Q: The target is a type III secretion system chaperone from Chlamydiota, or possibly one domain of it: MHEHVKKIVKVLEIELPKQEKDKSYIIEITKELEVKIFDLDPGFYFLANIASCPNEKKEDLFIYLMRANLLGQGTGRCRIGMDMKEKFLTLSYLIDYEVNYIVFKEKFEDFVNYINFWKKEILLHKEKAESSIL

The starting design is an 86-residue minibinder: SEEAEKEVEKKIEEINKKIMEEVKEEGIDPDEPEFALEVMKKLLTNPDLLKFAEEKGMLEPENKNIFMGLVAVVMLKYRIEYVLNQ

The predicted pose of the binder on its target:
């Protein structure tokens, strides 16, 4: 895993992060796009925040995201989640076997594309909910 | 009320943890979509949860969207914890 992280940050032209106490690496691609990579040995777990949890009119959004998870619609093999403090909605991806760098890079790039997709979908859902009140 | 919602969410969390272990013991892979579907099925038909939710007024027609939202919160939260705690 460390060698895959070294190679990917070199391609991204960012500084190599130190491994955190929880065996993760924090990859800040941009200020608004951060991916946490957990070394599972074997395998890896990608985790990213994709939105803040809304304070109001939230039930329909959460039910929608739960259904997308259960039906696999628009998620690929990613999973939509929520942090334990209910502050952020998340996207995650698990592989529990060892992969080479080529596969790792492909899965990382796919994951970033799904982050951007779900950020947009959640924003559109929040905007539609606000418009329904007016 | 806000207190009733917190109490029901906590009850859902307790029962969800037990059900996740039951479904894992039945041999369903926690990473497969079938796992979450079976957990949700068992959760929404659990007699203790339904009795508790009814006692808190959460099964009334005006509150069912709130109740389902709490179920959704619990199911979204436990994906991360489950994977990282294996």
């Amino acid at each position: 895993m460390h060698e895959h992280v070294k190679k990917i940050v070199k391609v991204l032209e960012i500084e190599l992060p130190k491994q955190e106490k929880d065996k993760s690496y924090i990859i800040e691609i941009t200020k608004e796009l951060e991916v946490k990579i957990f070394d599972l040995d074997p395998g890896f777990y990608f985790l990213a925040n994709i939105a803040s949890c809304p304070n109001e009119k939230k039930e329909d959004l959460f039910i929608y995201l739960m259904r997308a998870n259960l039906l696999g619609q628009g998620t690929g093999r990613c999973r939509i989640g929520m942090d334990m403090k209910e502050k952020f909605l998340t996207l995650s991806y698990l592989i529990d076997y060892e992969v080479n760098y080529i596969v790792f890079k492909e899965k990382f790039e796919d994951f970033v594309n799904y982050i951007n997709f779900w950020k947009k979908e959640i924003l559109l859902h929040k905007e539609k909910a606000e418009s329904s009140i007016l | 009320s806000e207190e009733a919602e917190k109490e029901v969410e906590k009850k859902i969390e307790e029962i969800n943890k037990k059900i996740m272990e039951e479904v894992k013991e039945e041999g369903i892979d926690p990473d497969e979509p079938e796992f979450a579907l079976e957990v949700m099925k068992k959760l929404l038909t659990n007699p203790d949860l339904l009795k508790f939710a009814e006692e808190k007024g959460m099964l009334e027609p005006e509150n069912k969207n709130i109740f389902m939202g709490l179920v959704a919160v619990v199911m979204l939260k436990y994906r991360i914890e489950y994977v990282l705690n294996q």

Where do they meet?

A: The site includes a helical stretch of the target bearing F62, I63, M66 and L70, and strands bearing F38, Y45, L47 and M82. Charged target residues, including D60, R79 and E86, accompany this hydrophobic surface. The binder lies against it mainly through helix 4, with some contact from helix 2. All structures and outcomes here are computed predictions, and none is confirmed by experiment.

Q: What does A72W/L84A, in binder helix 4, do?

A: It underperforms the start in silico by a wide margin. Binder A72 sits against target F62, I63 and M66, and binder L84 against target F38 and Y45. The variant has no reliable predicted placement. Tryptophan may be too bulky, or alanine may leave the aromatic patch uncovered, but the effects cannot be separated.

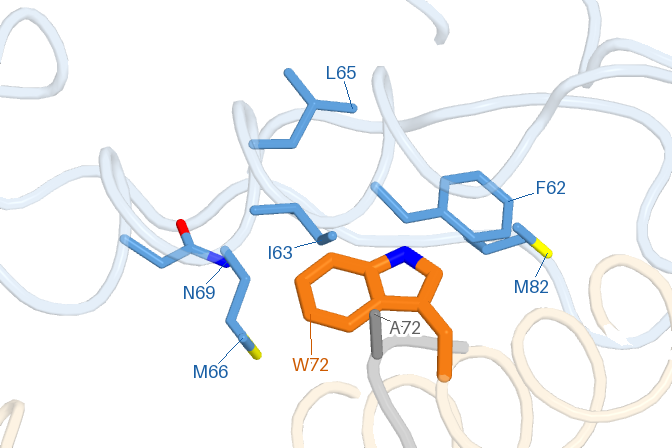
A72W is shown near target F62, I63 and M66, with the old side chain gray, the new one orange and target residues blue. Only one of the repeated predictions is pictured each time, with dashes for its possible hydrogen bonds; only those that persist from model to model count as bonds in the text.

Q: And A36F/L76K, in helices 2 and 4?

A: This pair also falls far below the start in silico, with no dependable pose. Binder A36 only grazes target L70, whereas binder L76 nestles among target F62, L65, I80, G81 and M82. Burying a charge there is a likely cost, though A36F may contribute.

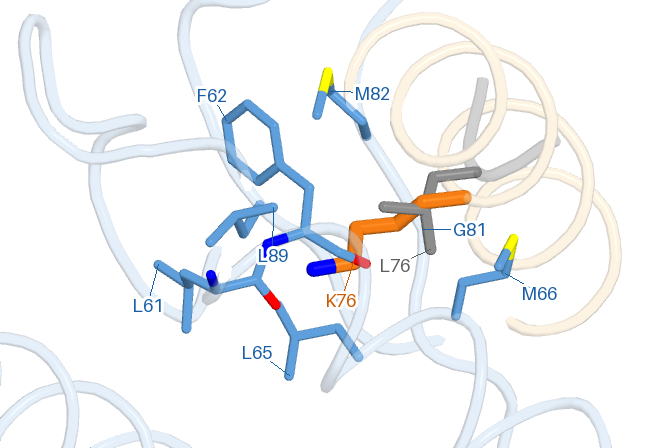
L76K is overlaid on the earlier pose, near target F62, L65 and M82.

Q: What about V73I/L84I in helix 4?

A: It performs about the same in silico, so the start remains the working design. Binder I73 meets target F62, M82 and E86 just as valine does. Binder I84 loses leucine's steady contact with target F38 and Y45, which suggests that this contact is not essential.

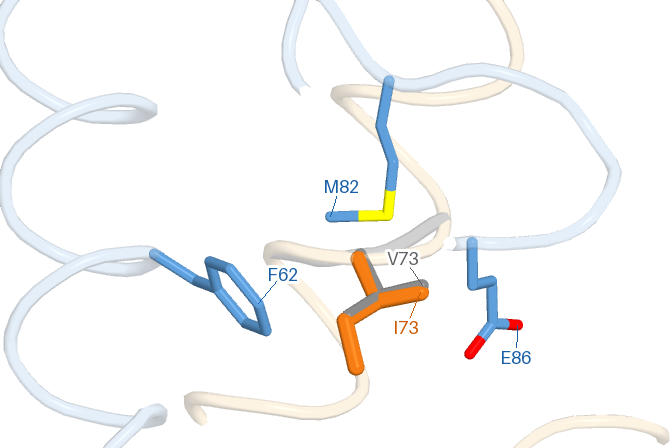
V73I is shown with target F62, M82 and E86.

Q: How does L76R fare alone?

A: It underperforms heavily in silico. Leucine fills the hydrophobic pocket by target F62 and L65, and with arginine the binder cannot be placed with confidence. This step isolates position 76, where a long, charged side chain appears to fit poorly.

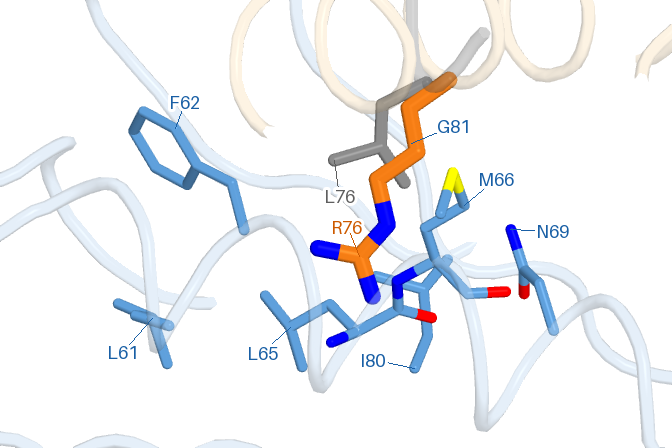
L76R is overlaid on the earlier pose, near target F62, L65 and I80.

Q: What happens with R79P in binder helix 4?

A: The result is level in silico, and arginine stays. Binder R79 rests against the target's own R79, a pairing of like charges, while proline hardly reaches it. Binder D31 also loses a backbone hydrogen bond to target R79, and binder I80 loses contact with target L47. These losses may cancel any relief from repulsion.

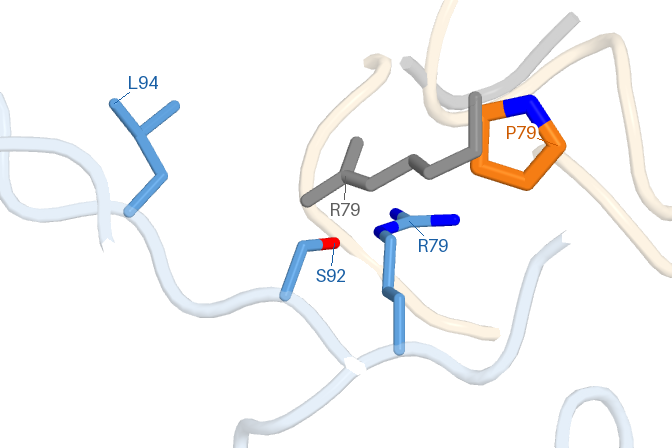
Binder R79P is shown with target R79, S92 and L94.

Q: And I80K/L84K, toward the end of that helix?

A: In silico, it greatly underperforms the working design. Binder I80 lies on target L47 and T90, and binder L84 on target F38 and Y45. With the lysines, no trustworthy pose emerges. This largely nonpolar strand surface probably offers little to repay stripping water from a charge, though neither substitution can be blamed alone.

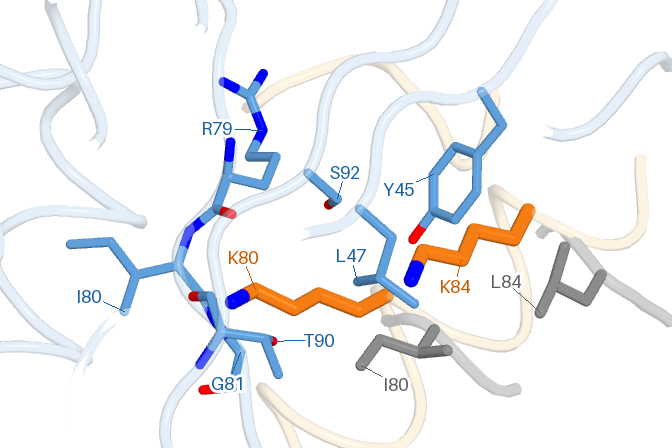
I80K/L84K is overlaid on the earlier pose, near target Y45, L47 and T90.

Q: What does A36D do in helix 2?

A: It outperforms the start in silico and becomes the working design. Where alanine merely brushes target L70, aspartate forms a salt bridge with target R79. Giving that arginine an opposite charge plausibly explains the gain, especially with binder R79 also near it.

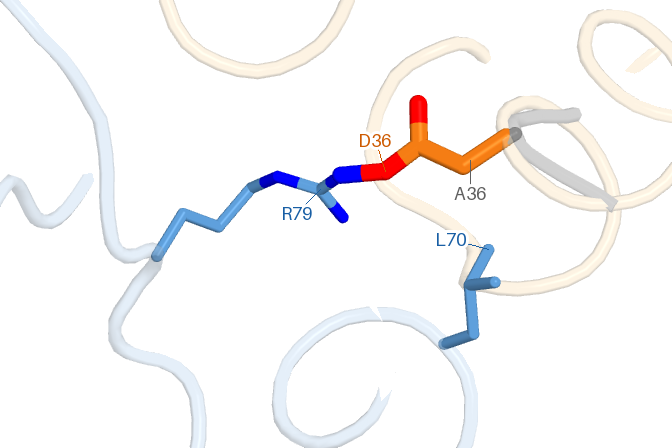
A36D is shown with target L70 and R79.

Q: On that background, what about L37F/V73K, in helices 2 and 4?

A: The pair outperforms the working design in silico, and both substitutions are carried forward. Binder position 37 has only marginal contact with target L70 before and after. Binder K73 keeps valine's contacts with target F62, M82 and E86 and adds a salt bridge to E86, despite approaching the target's positive K58. Elsewhere, binder M75 gains contact with target M66, while binder L76 loses its packing against target M82. Lysine's hydrocarbon stem and charged tip seem suited to this mixed spot, but its share is not isolated.

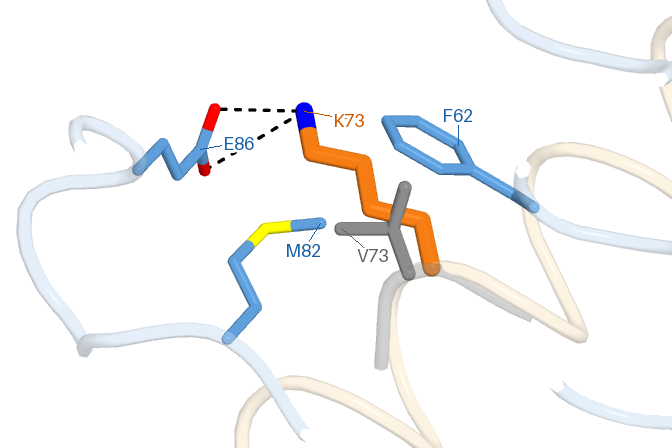
V73K is shown with target F62, M82 and E86.

Q: How does V83K, near the end of helix 4, compare?

A: It makes no clear difference in silico and is not kept. Valine touches target Y45 and L94, whereas lysine finds no stable partner. Packing also disappears between binder R79 and target R79, and between binder I80 and target L47. The contacts do not explain why these losses cost so little.

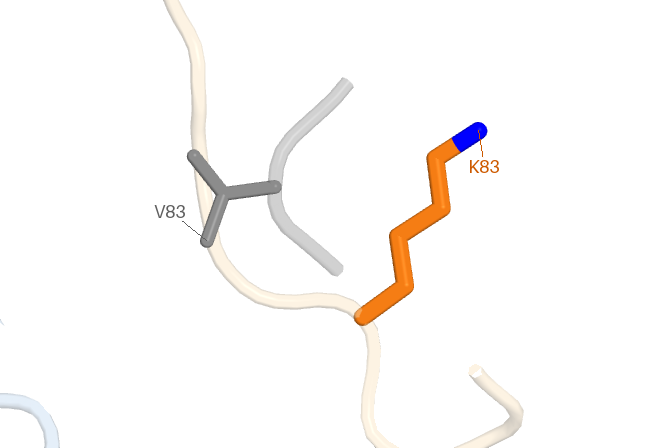
V83K is shown with the old binder overlaid on the new pose and no target residue close enough to draw.

Q: What comes of F37R/M40L in helix 2?

A: This step outperforms in silico, and both substitutions join the working design. Phenylalanine only skims target L70, but binder R37 lies against it and hydrogen-bonds to its backbone. Binder L40 retains methionine's contact with target L70 and adds target M66, while binder P33 gains contact with target G72. Helix 2 appears better seated, though the credit cannot be divided.

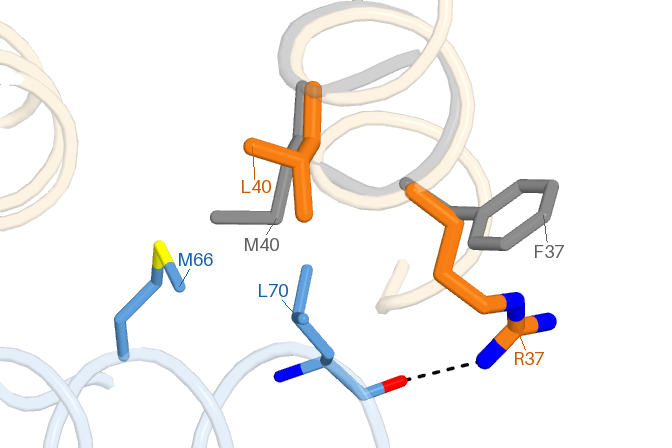
F37R/M40L is shown with target M66 and L70.

Q: And P33W/D36L in the same helix?

A: It underperforms by a large margin in silico. Binder P33 fits against target L71 and G72, whereas tryptophan just grazes target L70. Binder L36 trades the salt bridge to target R79 for contact with target L70. The pose shifts: binder E22 and D29 form salt bridges with target R67 and R79, respectively, and binder R37 loses its hydrogen bond. The new contacts apparently fail to replace the old.

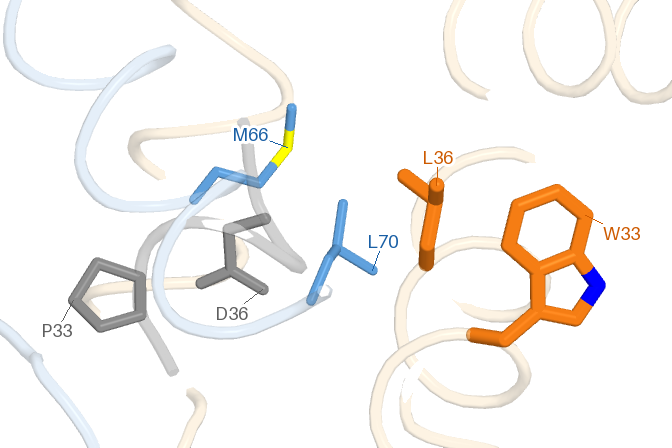
P33W/D36L is shown near target M66 and L70, with the old binder overlaid on the new pose.

Q: What about D36F/M75F, in helices 2 and 4?

A: The working design outperforms this variant in silico. Binder F36 gives up the salt bridge and makes only glancing contact with target L70 and R79, while binder F75 meets target M66 as methionine does. Binder P33 and L40 also lose contact with target G72 and L70, respectively. The missing charge pair is a plausible cause, but M75F may matter too.

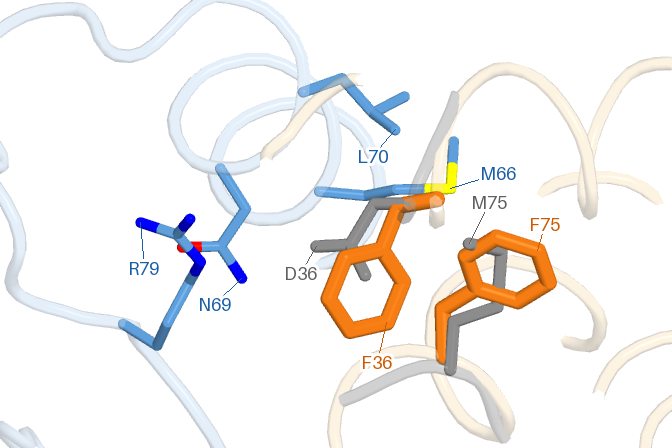
D36F/M75F is shown with target M66, L70 and R79.

Q: How does L76Q/K77A do in helix 4?

A: In silico, it underperforms severely. Binder Q76 keeps the backbone hydrogen bond with target M82 and adds a hydrogen bond to the backbone of target F62, but loses leucine's packing with target F62, L65 and I80. Binder A77 touches target M82, replacing lysine's contact with target M84 and salt bridge to target E86. A new hydrogen bond seems poor compensation for these combined losses.

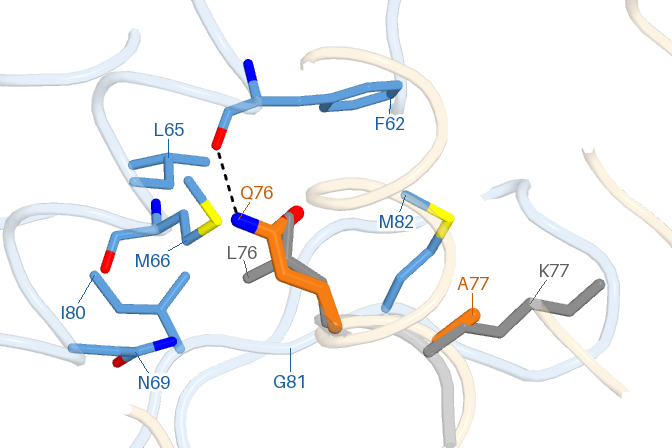
L76Q/K77A is shown with target F62, L65, G81 and M82.

Q: What does P33Q do in helix 2?

A: It is on a par with the working design in silico, so proline stays. Proline's contact with target L71 and G72 gives way to a light touch along target N69 to G72, and binder L40 loses target L70. Proline therefore seems dispensable, hinting that the P33W/D36L result owes more to tryptophan's bulk or to replacing aspartate.

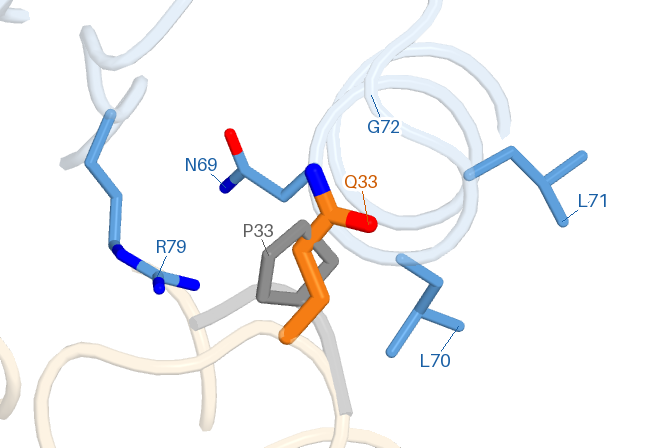
P33Q is shown with target N69, L70, L71 and G72.

Q: And L76N/K77W in helix 4?

A: That pair strongly underperforms in silico. Like glutamine, binder N76 hydrogen-bonds to the backbone of target F62. It touches target M66 but loses leucine's pocket packing. Binder W77 stays against target M84 without the salt bridge to target E86. Either loss could matter, although every variant with a polar or charged residue at 76 fares badly.

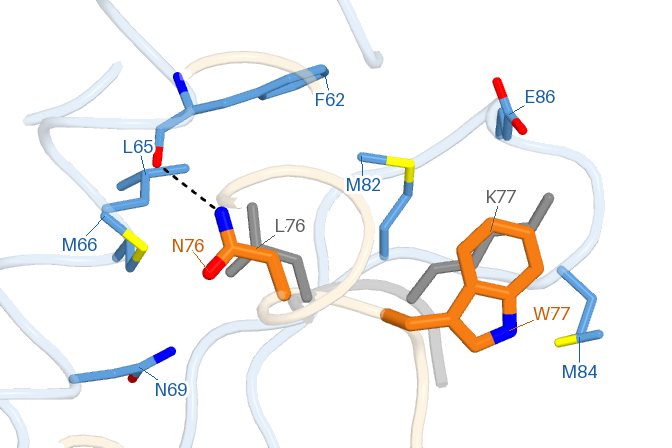
L76N/K77W is shown with target F62, M66, M84 and E86.

Q: What happens with I80V/L84F, further along that helix?

A: Performance is essentially unchanged in silico, and neither is kept. Binder I80 contacts target L47, G81 and T90, while the shorter valine only brushes target Y45 and T90. Binder F84 preserves leucine's contacts with target F38 and Y45. This end seems to tolerate some variation in hydrophobic size.

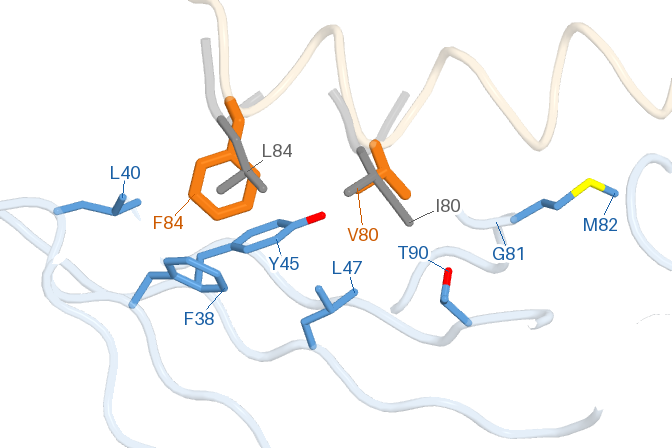
I80V/L84F is shown with target F38, Y45, L47 and T90.

Q: How about D29I/E81V, in a binder loop and helix 4?

A: It roughly matches the working design in silico and is not adopted. Binder D29 scarcely reaches target R77, and isoleucine has no consistent contact. Binder position 81 rests on target M84 as either glutamate or valine, so neither charge appears important.

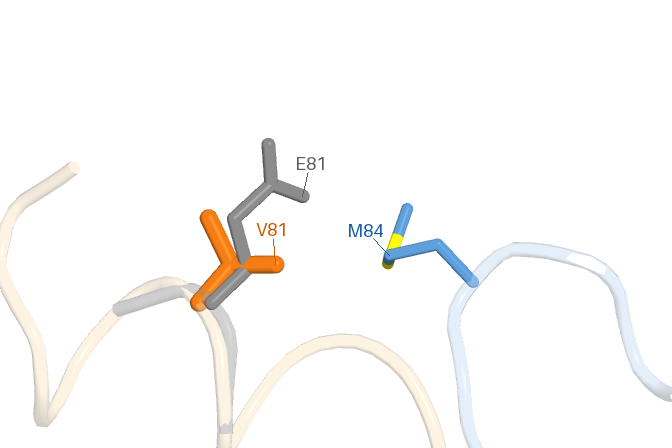
E81V is shown with target M84.

Q: What does E9H/N65Y do, in helices 1 and 4?

A: It underperforms in silico. Binder H9 removes a negative charge near target E86 and hardly touches that residue. Binder Y65 keeps asparagine's hydrogen bond to target D60 and adds packing against target E59, D60 and I63, while binder M68 loses target I63. Tyrosine may displace that methionine, but the contacts do not clearly explain the decline.

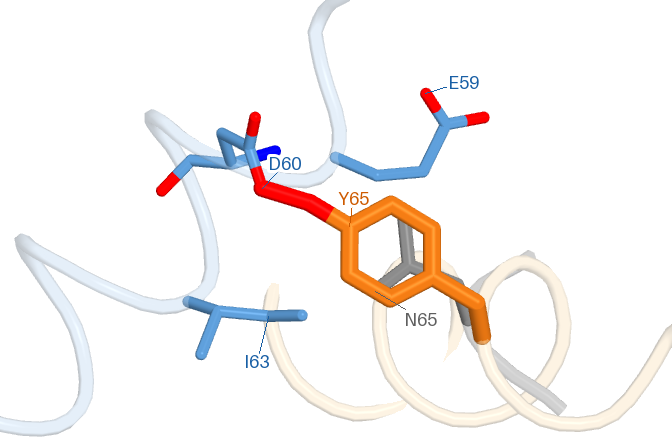
N65Y is shown with target E59, D60 and I63.

Q: Which design ranks best overall?

A: The working design carrying A36D/L37R/M40L/V73K relative to the start, which it far outperforms in silico, with a confidently predicted interface: SEEAEKEVEKKIEEINKKIMEEVKEEGIDPDEPEFDREVLKKLLTNPDLLKFAEEKGMLEPENKNIFMGLVAKVMLKYRIEYVLNQ

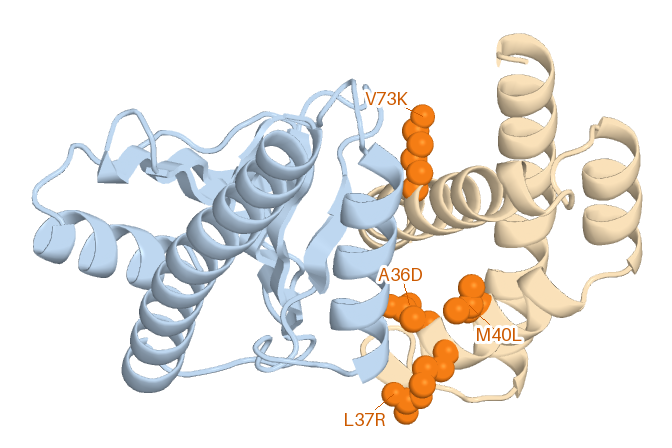
The whole final complex is shown with the target pale blue, the binder pale orange and side chains that differ from the start as orange spheres.

Q: What does this target want from a binder?

A: The predictions favor a hydrophobic face on binder helix 4, centered on L76 in the pocket formed by target F62, L65, I80 and G81. The best design keeps a small binder A72 against the target helix and nonpolar binder I80 and L84 over the strands, where some change in size is tolerated.

Around that core, they favor complementary charges: binder D36 for target R79, and binder K73 and K77 for target E86. Binder R37 and L40 together suit the target's M66 and L70 patch, supplying a hydrogen bond to the backbone and nonpolar contact. Only L76 and D36 are supported by single substitutions; the other preferences rest on pairs. Binder positions 29, 33, 79, 81 and 83 each accept at least one replacement with little effect.

The predictions disfavor polar or charged residues at binder position 76. They also disfavor the paired changes that put a hydrophobic residue in place of binder D36, tryptophan at 72, or lysines at 80 and 84.